Mutating a minibinder against a DUF4402 domain-containing protein

The target was a DUF4402 domain-containing protein from Candidatus Edwardsbacteria.

Target sequence: MKKHVKIIMIATLAISAKFVFGQTVALLTPSDISRTVNVSVSVAKKARIEVLSASNILSVSNEDKTRGYVDLPKAIVLKVWCNSSDGARVMGQIDPSINGLKGKILYRLSGEKDFREANGSLHDIYESYKIERGSNVSLDIRYVLADNTLAGDYQFEASFVAEPK

Starting binder sequence: GIRVIDRSEPLKVKVEDEDGNIYEMSTDESKRIDFGDYELVYNEDENVLEVTTYKGVIIIPVIEEEESFEVTLTLPVRPR

Modelled complex:
């Protein structure tokens, strides 16, 4: 985290222009004839997504069986960055069926009240068009146990896509 | 596990010389522009543009934090 933020903040505005100018000065001598060209680069809209932390293991205790669910607060923490002033969209796919899970996987953005059921399809999970550059996105996971679920460790799979707006 | 996927569009590069000639590429179609006695190449491993002249190479780092940027180059002309 800190390395990427520092590199972005330091490198972008001054170093590139000075670096190119310095190369030009070193390459040309007073006897050279020279021409000027302008290079324009469109660095098309980009979004990047990084996993800051993640747990895909659902440990079921005997107490959890009585309660009927297991919660993993902030089970998945992502960092989303984009160069678009319109922000970014984050889509997610949480697949409850991959490893023979019998119950339901629910999820929500941390801080929201209501859970959504994961159905294995890709859909928008970060629902605001407003997005801050370099923002953390945290997901809470709830595993709702099926009847007769044995104590033990279970897993789910997830994939996330960041896309600029 | 937990997987993530980044999406981005290709870079678009334009060179305009003193005579107003325009040379363009999109990096999904080509990674090279030939313009006069010079060559511009996108090196995607290093994320830089390399402009080759008869006297050497000028490196232009790609600034990903911006949607676009411009650099003016002064390039040596090959003697006759």
């Amino acid at each position: 985290m800190k390395k990427h933020v520092k590199i972005i903040m330091i490198a972008t505005l001054a170093i590139s222009a000075k670096f190119v100018f310095g190369q030009t000065v070193a390459l040309l001598t007073p006897s050279d004839i020279s021409r000027t060209v302008n290079v324009s680069v469109s660095v098309a809209k980009k979004a990047r997504i990084e996993v800051l932390s993640a747990s895909n293991i659902l440990s079921v205790s005997n107490e959890d069986k009585t309660r009927g669910y297991v919660d993993l607060p902030k089970a998945i923490v992502l960092k989303v960055w984009c160069n678009s002033s319109d922000g970014a969209r984050v889509m997610g796919q949480i697949d409850p069926s991959i490893n023979g899970l019998k119950g339901k996987i629910l999820y929500r953005l941390s801080g929201e009240k209501d859970f959504r059921e994961a159905n294995g399809s890709l859909h928008d999970i970060y629902e605001s068009y407003k997005i801050e550059r370099g923002s953390n996105v945290s997901l809470d996971i709830r595993y709702v146990l099926a009847d007769n679920t044995l104590a033990g460790d279970y897993q789910f799979e997830a994939s996330f896509v960041a896309e600029p707006k | 596990g937990i997987r993530v996927i980044d999406r981005s569009e290709p870079l678009k590069v334009k060179v305009e010389d003193e005579d107003g000639n325009i040379y363009e590429m999109s990096t999904d179609e080509s990674k090279r522009i030939d313009f006069g006695d010079y060559e511009l190449v996108y090196n995607e491993d290093e994320n830089v543009l390399e402009v080759t002249t008869y006297k050497g190479v000028i490196i232009i780092p790609v600034i990903e934090e911006e949607e676009s940027f411009e650099v003016t180059l002064t390039l040596p002309v090959r003697p006759r």

Every structure and every verdict on binding here came from a computed prediction, and none was measured.

The first mutant changed binder Glu70 to Asp and ranked about level with the start, which remained the working design. Both acids touched and hydrogen-bonded to target Ser40, so the shorter side chain apparently reached far enough.

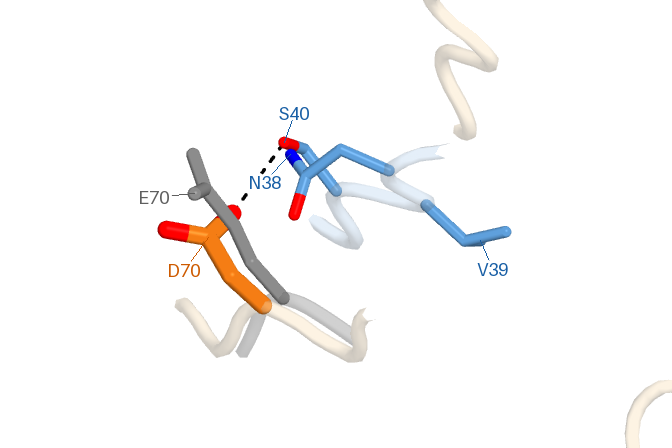
Glu70 to Asp, with the old side chain gray, the new one orange, and target Asn38, Val39 and Ser40 blue. The close-ups each come from a single predicted structure, whose polar contacts are dashed; the discussion ignores those that don't recur across predictions.

Changing Lys12 to Arg, Lys55 to Gly and Thr72 to Asp left predicted binding much the same, and the mutations were dropped. Arg12 kept the backbone bond to target Ser42. Gly55 gave up a loop's contacts with target Leu27 and Asp32, while Asp72 added a salt bridge to target Lys6. Gains and losses may have cancelled.

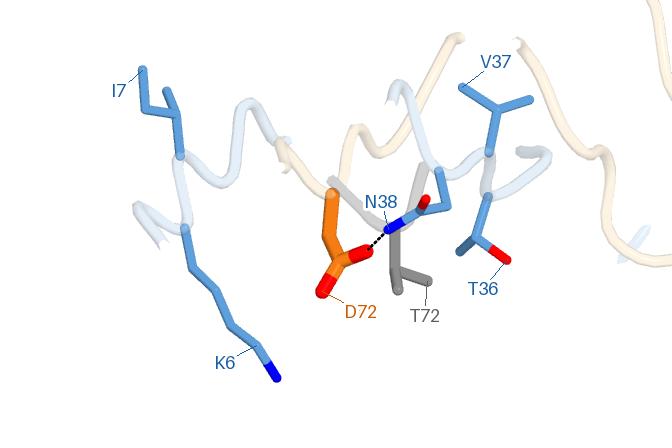
Thr72 to Asp beside target Lys6, Thr36 and Asn38.

Ile63 to Pro, in a binder loop, brought a large predicted gain and entered the working design. Isoleucine had rested against target Thr12 and Ser16, and proline kept only Thr12. Elsewhere, binder Val13 and Ile60 picked up contacts with target Val41 and Val20, respectively. Proline restricts the backbone, so it may have helped by setting the loop in a shape that seated the strands better.

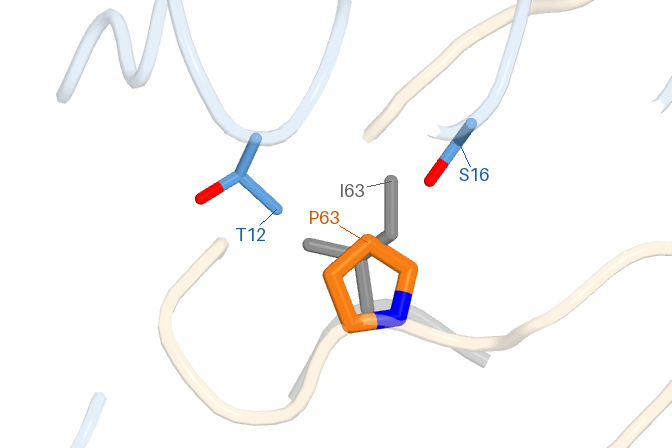
Ile63 to Pro near target Thr12 and Ser16.

A mutant combining Gly1 to Arg, Glu65 to Asp and Thr72 to Asp ranked lower. The binder's first residue lost its backbone hydrogen bond to target Glu157, and the shorter loop acid at 65 drew away from target Met9 and Trp81. Asp72 still bonded to target Asn38, making the other two mutations the likelier causes.

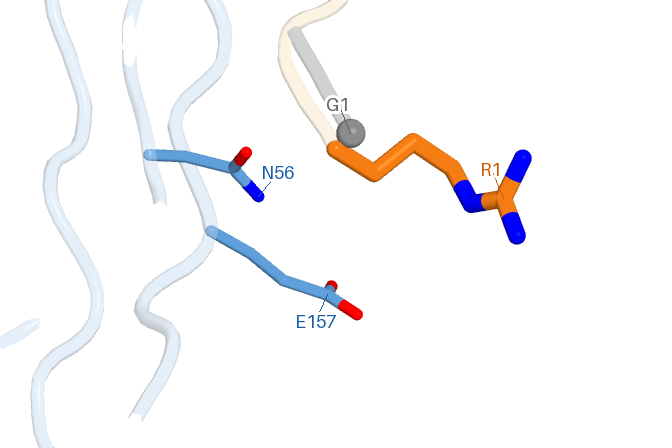
Gly1 to Arg with target Asn56 and Glu157.

Shortening binder Glu18 to Asp made no clear difference to the ranking and was not kept. This loop residue traded a hydrogen bond to the side chain of target Thr36 for a salt bridge with target Arg35, while still holding the Thr36 backbone. Either acid seemed to suit the spot.

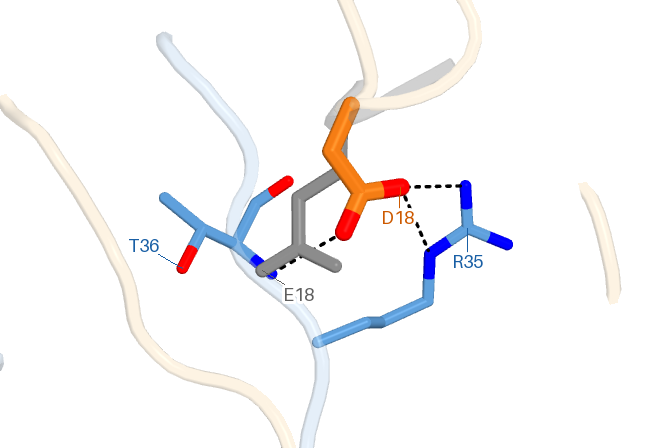
Glu18 to Asp next to target Arg35 and Thr36.

Together, Asp6 to Ser, Val57 to Thr and Ile58 to Thr were predicted to strengthen binding, and all three joined Pro63 in the working design. Ser6, in the first strand, lay against target Arg48 and bonded to the Ile49 backbone just as aspartate had. On another strand, Thr57 gained a backbone bond to target Val25, while Thr58 gave up isoleucine's packing against target Gln23 and Leu27. This mutant alone could not show which change mattered.

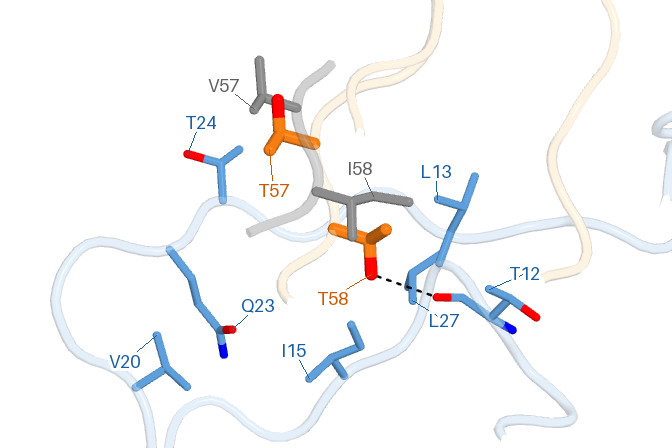
Val57 to Thr and Ile58 to Thr near target Gln23, Thr24 and Leu27.

Reverting Thr57 to Val and Thr58 to Ile, along with Glu70 to Asp, gave a comparable predicted binder, so the working design stood. The bond to target Val25 vanished, and residue 70 exchanged target Val5, Ile7 and Asn38 for Ser40. With the threonines apparently dispensable, Ser6 became the likeliest source of the earlier gain.

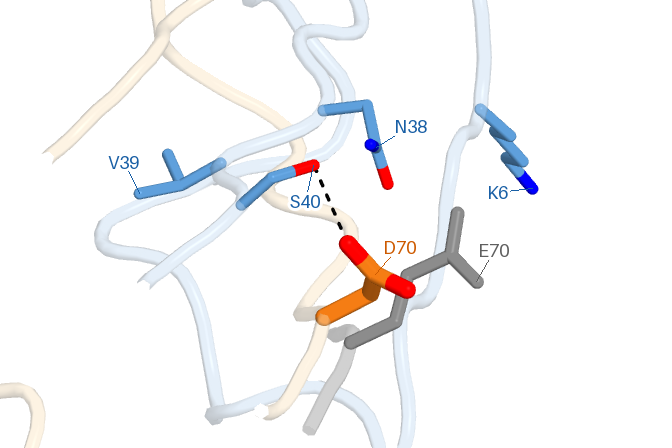
Glu70 to Asp among target Lys6, Asn38 and Ser40.

Glu65 to Asp, Glu66 to Val and Ser68 to Asn also left the ranking essentially unchanged and were set aside. The two loop residues let go of target Trp81 and Val5, and Asn68 bonded to target Ser42 in place of His4 and Val5. Those contacts appeared replaceable.

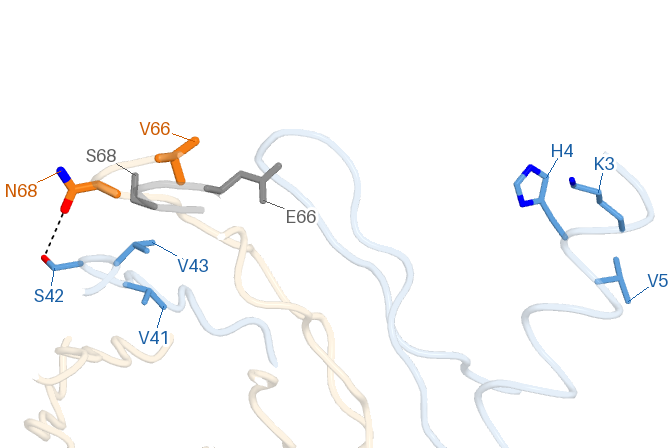
Glu66 to Val and Ser68 to Asn with target His4, Val5, Ser42 and Val43.

The mutant carrying Ser6 to Asp, Lys12 to Tyr and Thr57 to Ile was a far poorer predicted binder. Positions 6 and 12 kept their contacts, while Ile57 lost the backbone bond to target Val25 and binder Glu70 parted from target Asn38. Similar losses had been tolerated before, so the contacts did not explain the size of the drop, though it fitted a preference for serine at 6.

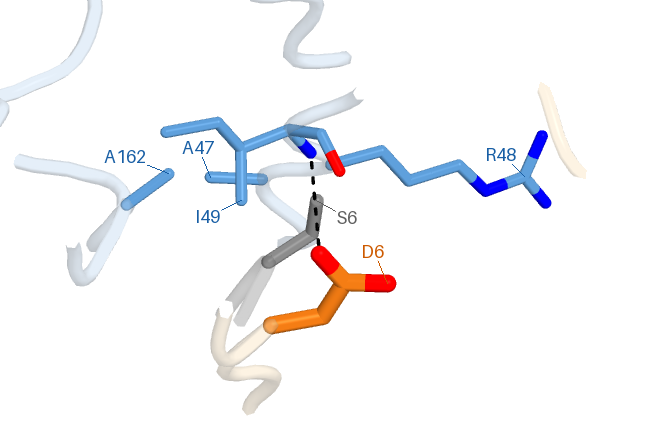
Ser6 to Asp beside target Arg48 and Ile49.

Mutating Gly1 to Lys, Ile5 to Arg and Glu65 to Asp was predicted to impair binding. Arg5 preserved the strand pairing with target Phe160 and Ala162, but Lys1 lost the bond to target Glu157, as arginine had, and Asp65 only grazed target Trp81. Since Asp65 had also appeared in a neutral mutant, suspicion fell more on replacing Gly1, although this mutant did not isolate that change.

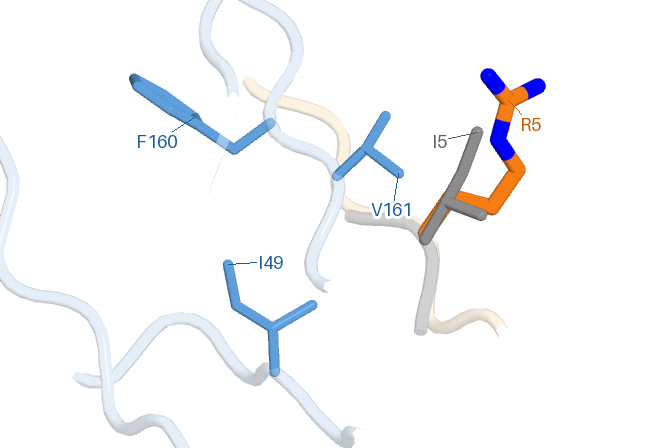
Ile5 to Arg alongside target Ile49, Phe160 and Val161.

Pro10 to Ser, Leu49 to Gln and Val71 to Leu produced a predicted loss. Binder positions 10 and 49 had little target contact before or after. Leu71 kept its backbone bond to target Val39 and added packing against Ile7, while binder Glu64 lost its salt bridge to target Arg48. The cost may have lain partly within the binder, which gave up a rigid loop residue and a hydrophobic strand residue.

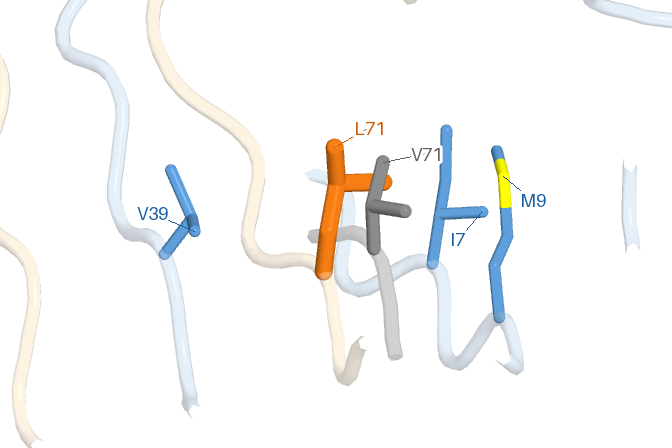
Val71 to Leu with target Ile7, Met9 and Val39.

With Tyr54 to Phe, Leu73 to Met and Leu75 to Phe, the binder ranked lower. Phe54 lost a marginal contact with target Asp32. Both strand positions kept their backbone bonds, but Met73 no longer packed against target Val37, whereas Phe75 still did. The leucines may simply have fitted this hydrophobic surface better.

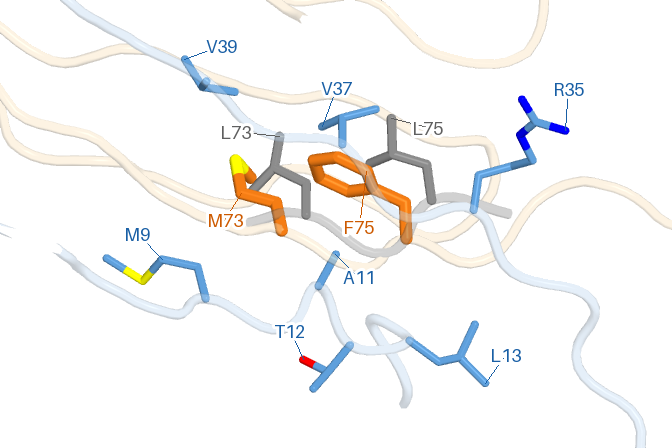
Leu73 to Met and Leu75 to Phe near target Arg35, Val37 and Val39.

Ser6 to Leu, on its own, caused a large predicted loss. Leucine still lay against target Arg48 but had no polar group to bond with the backbone of target Ile49. Nearby, binder Val4 parted from target Val51, and binder Arg7 lost its backbone bond to target Ala47. Aspartate had made the Ile49 bond yet appeared in lower-ranked designs, so serine's small size or lack of charge probably mattered too.

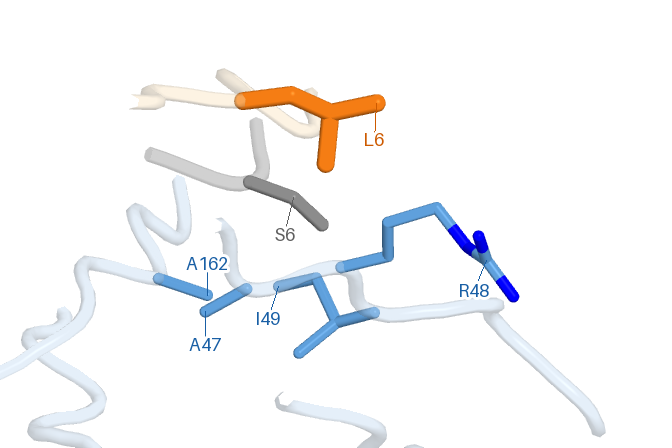
Ser6 to Leu beside target Ala47, Arg48 and Ile49.

Glu65 to Asn ranked on a par with the working design and was not carried forward. Glutamate had leaned on target Trp81, which the shorter, uncharged asparagine only brushed. Neither that contact nor the charge seemed essential at this loop position.

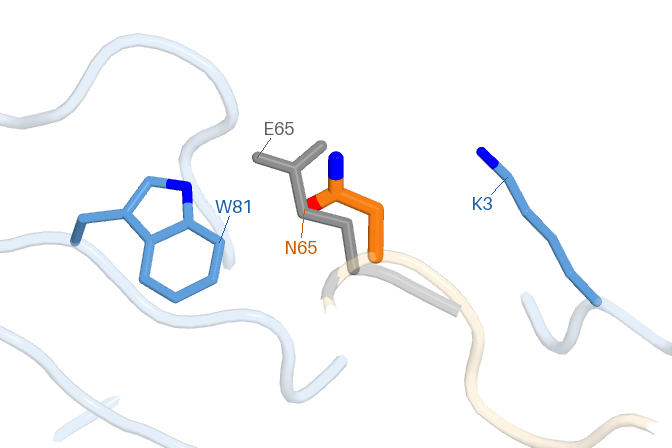
Glu65 to Asn with target Lys3 and Trp81.

Asp17 to Asn, Lys55 to Glu and Leu73 to Phe were predicted to weaken binding sharply. Neutralizing residue 17 removed its salt bridge to target Arg35, and binder Asp19 lost its own as well. Reversing the charge at 55 broke the bridge to target Asp32. Phe73 reached both Val37 and Val39 of the target, so lost charge pairing was a plausible cause, though crowding by the ring could have contributed.

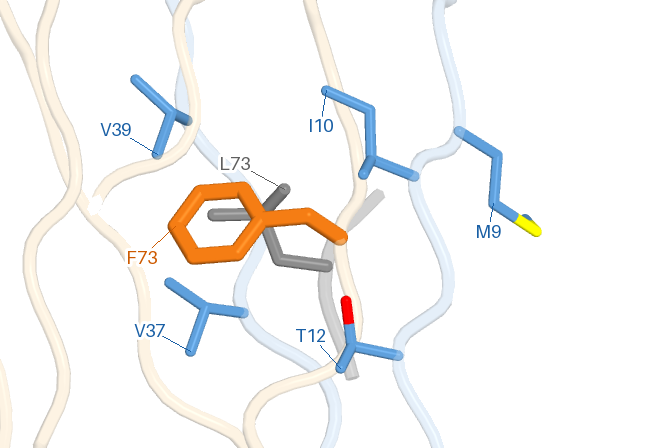
Leu73 to Phe among target Met9, Val37 and Val39.

A mutant with Val13 to Arg, Glu65 to Pro and Glu66 to Asp ranked far lower. Arg13 still touched target Val41 and added a bond to the backbone of target Ser42, but binder Lys12 lost its strand pairing with that serine. In the loop, Pro65 moved from target Trp81 to Ile131, and Asp66 from target Val5 to Ser84 and Ser85. A long charged side chain on a hydrophobic surface, a reshaped loop, or both could have been responsible.

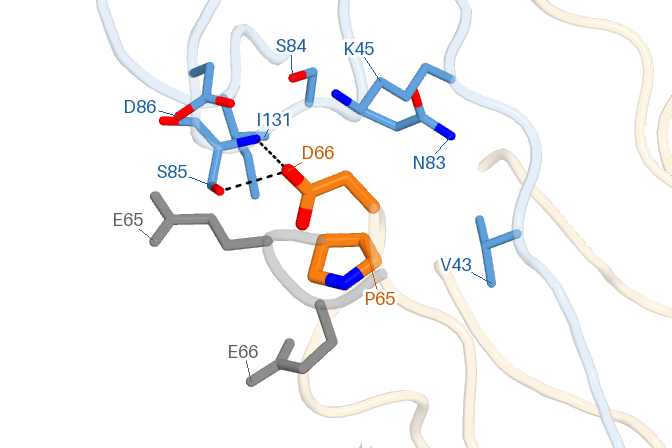
Glu65 to Pro and Glu66 to Asp near target Ser84, Ser85 and Ile131, with the old binder laid onto the new pose.

The best design overall carried Asp6 to Ser, Val57 to Thr, Ile58 to Thr and Ile63 to Pro. It was a far better predicted binder than the start, and its interface was modelled with confidence.

Final binder sequence: GIRVISRSEPLKVKVEDEDGNIYEMSTDESKRIDFGDYELVYNEDENVLEVTTYKGTTIIPVPEEEESFEVTLTLPVRPR

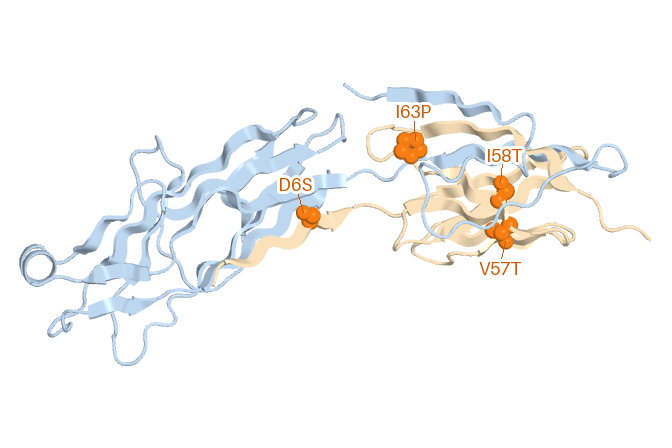
The final complex, with the target pale blue, the binder pale orange and the side chains that differ from the start as orange spheres.

The predictions favored a binder that paired its strands with the target's. Binder residues 1 to 7 ran along target Ala158 to Ala162, while residues 12 to 18 and 67 to 77 flanked the target stretch from Ile33 to Val43. Hydrophobic binder side chains, including Ile2, Val4, Val13, Phe69, Leu73 and Leu75, covered the target's nonpolar surfaces. Binder acids at 17 and 19 met target Arg35, binder Glu64 met target Arg48, and binder Lys55 met target Asp32.

The clearest predicted preferences were for proline at binder position 63 and a small, hydrogen-bonding serine at 6, where leucine was costly. Either acid served at 18 and 70, and 65 tolerated asparagine. Less certainly, because these changes came in groups, the predictions argued against long basic residues at 1 or 13, replacing the leucines at 73 and 75, neutralizing Asp17, and putting an acid at 55.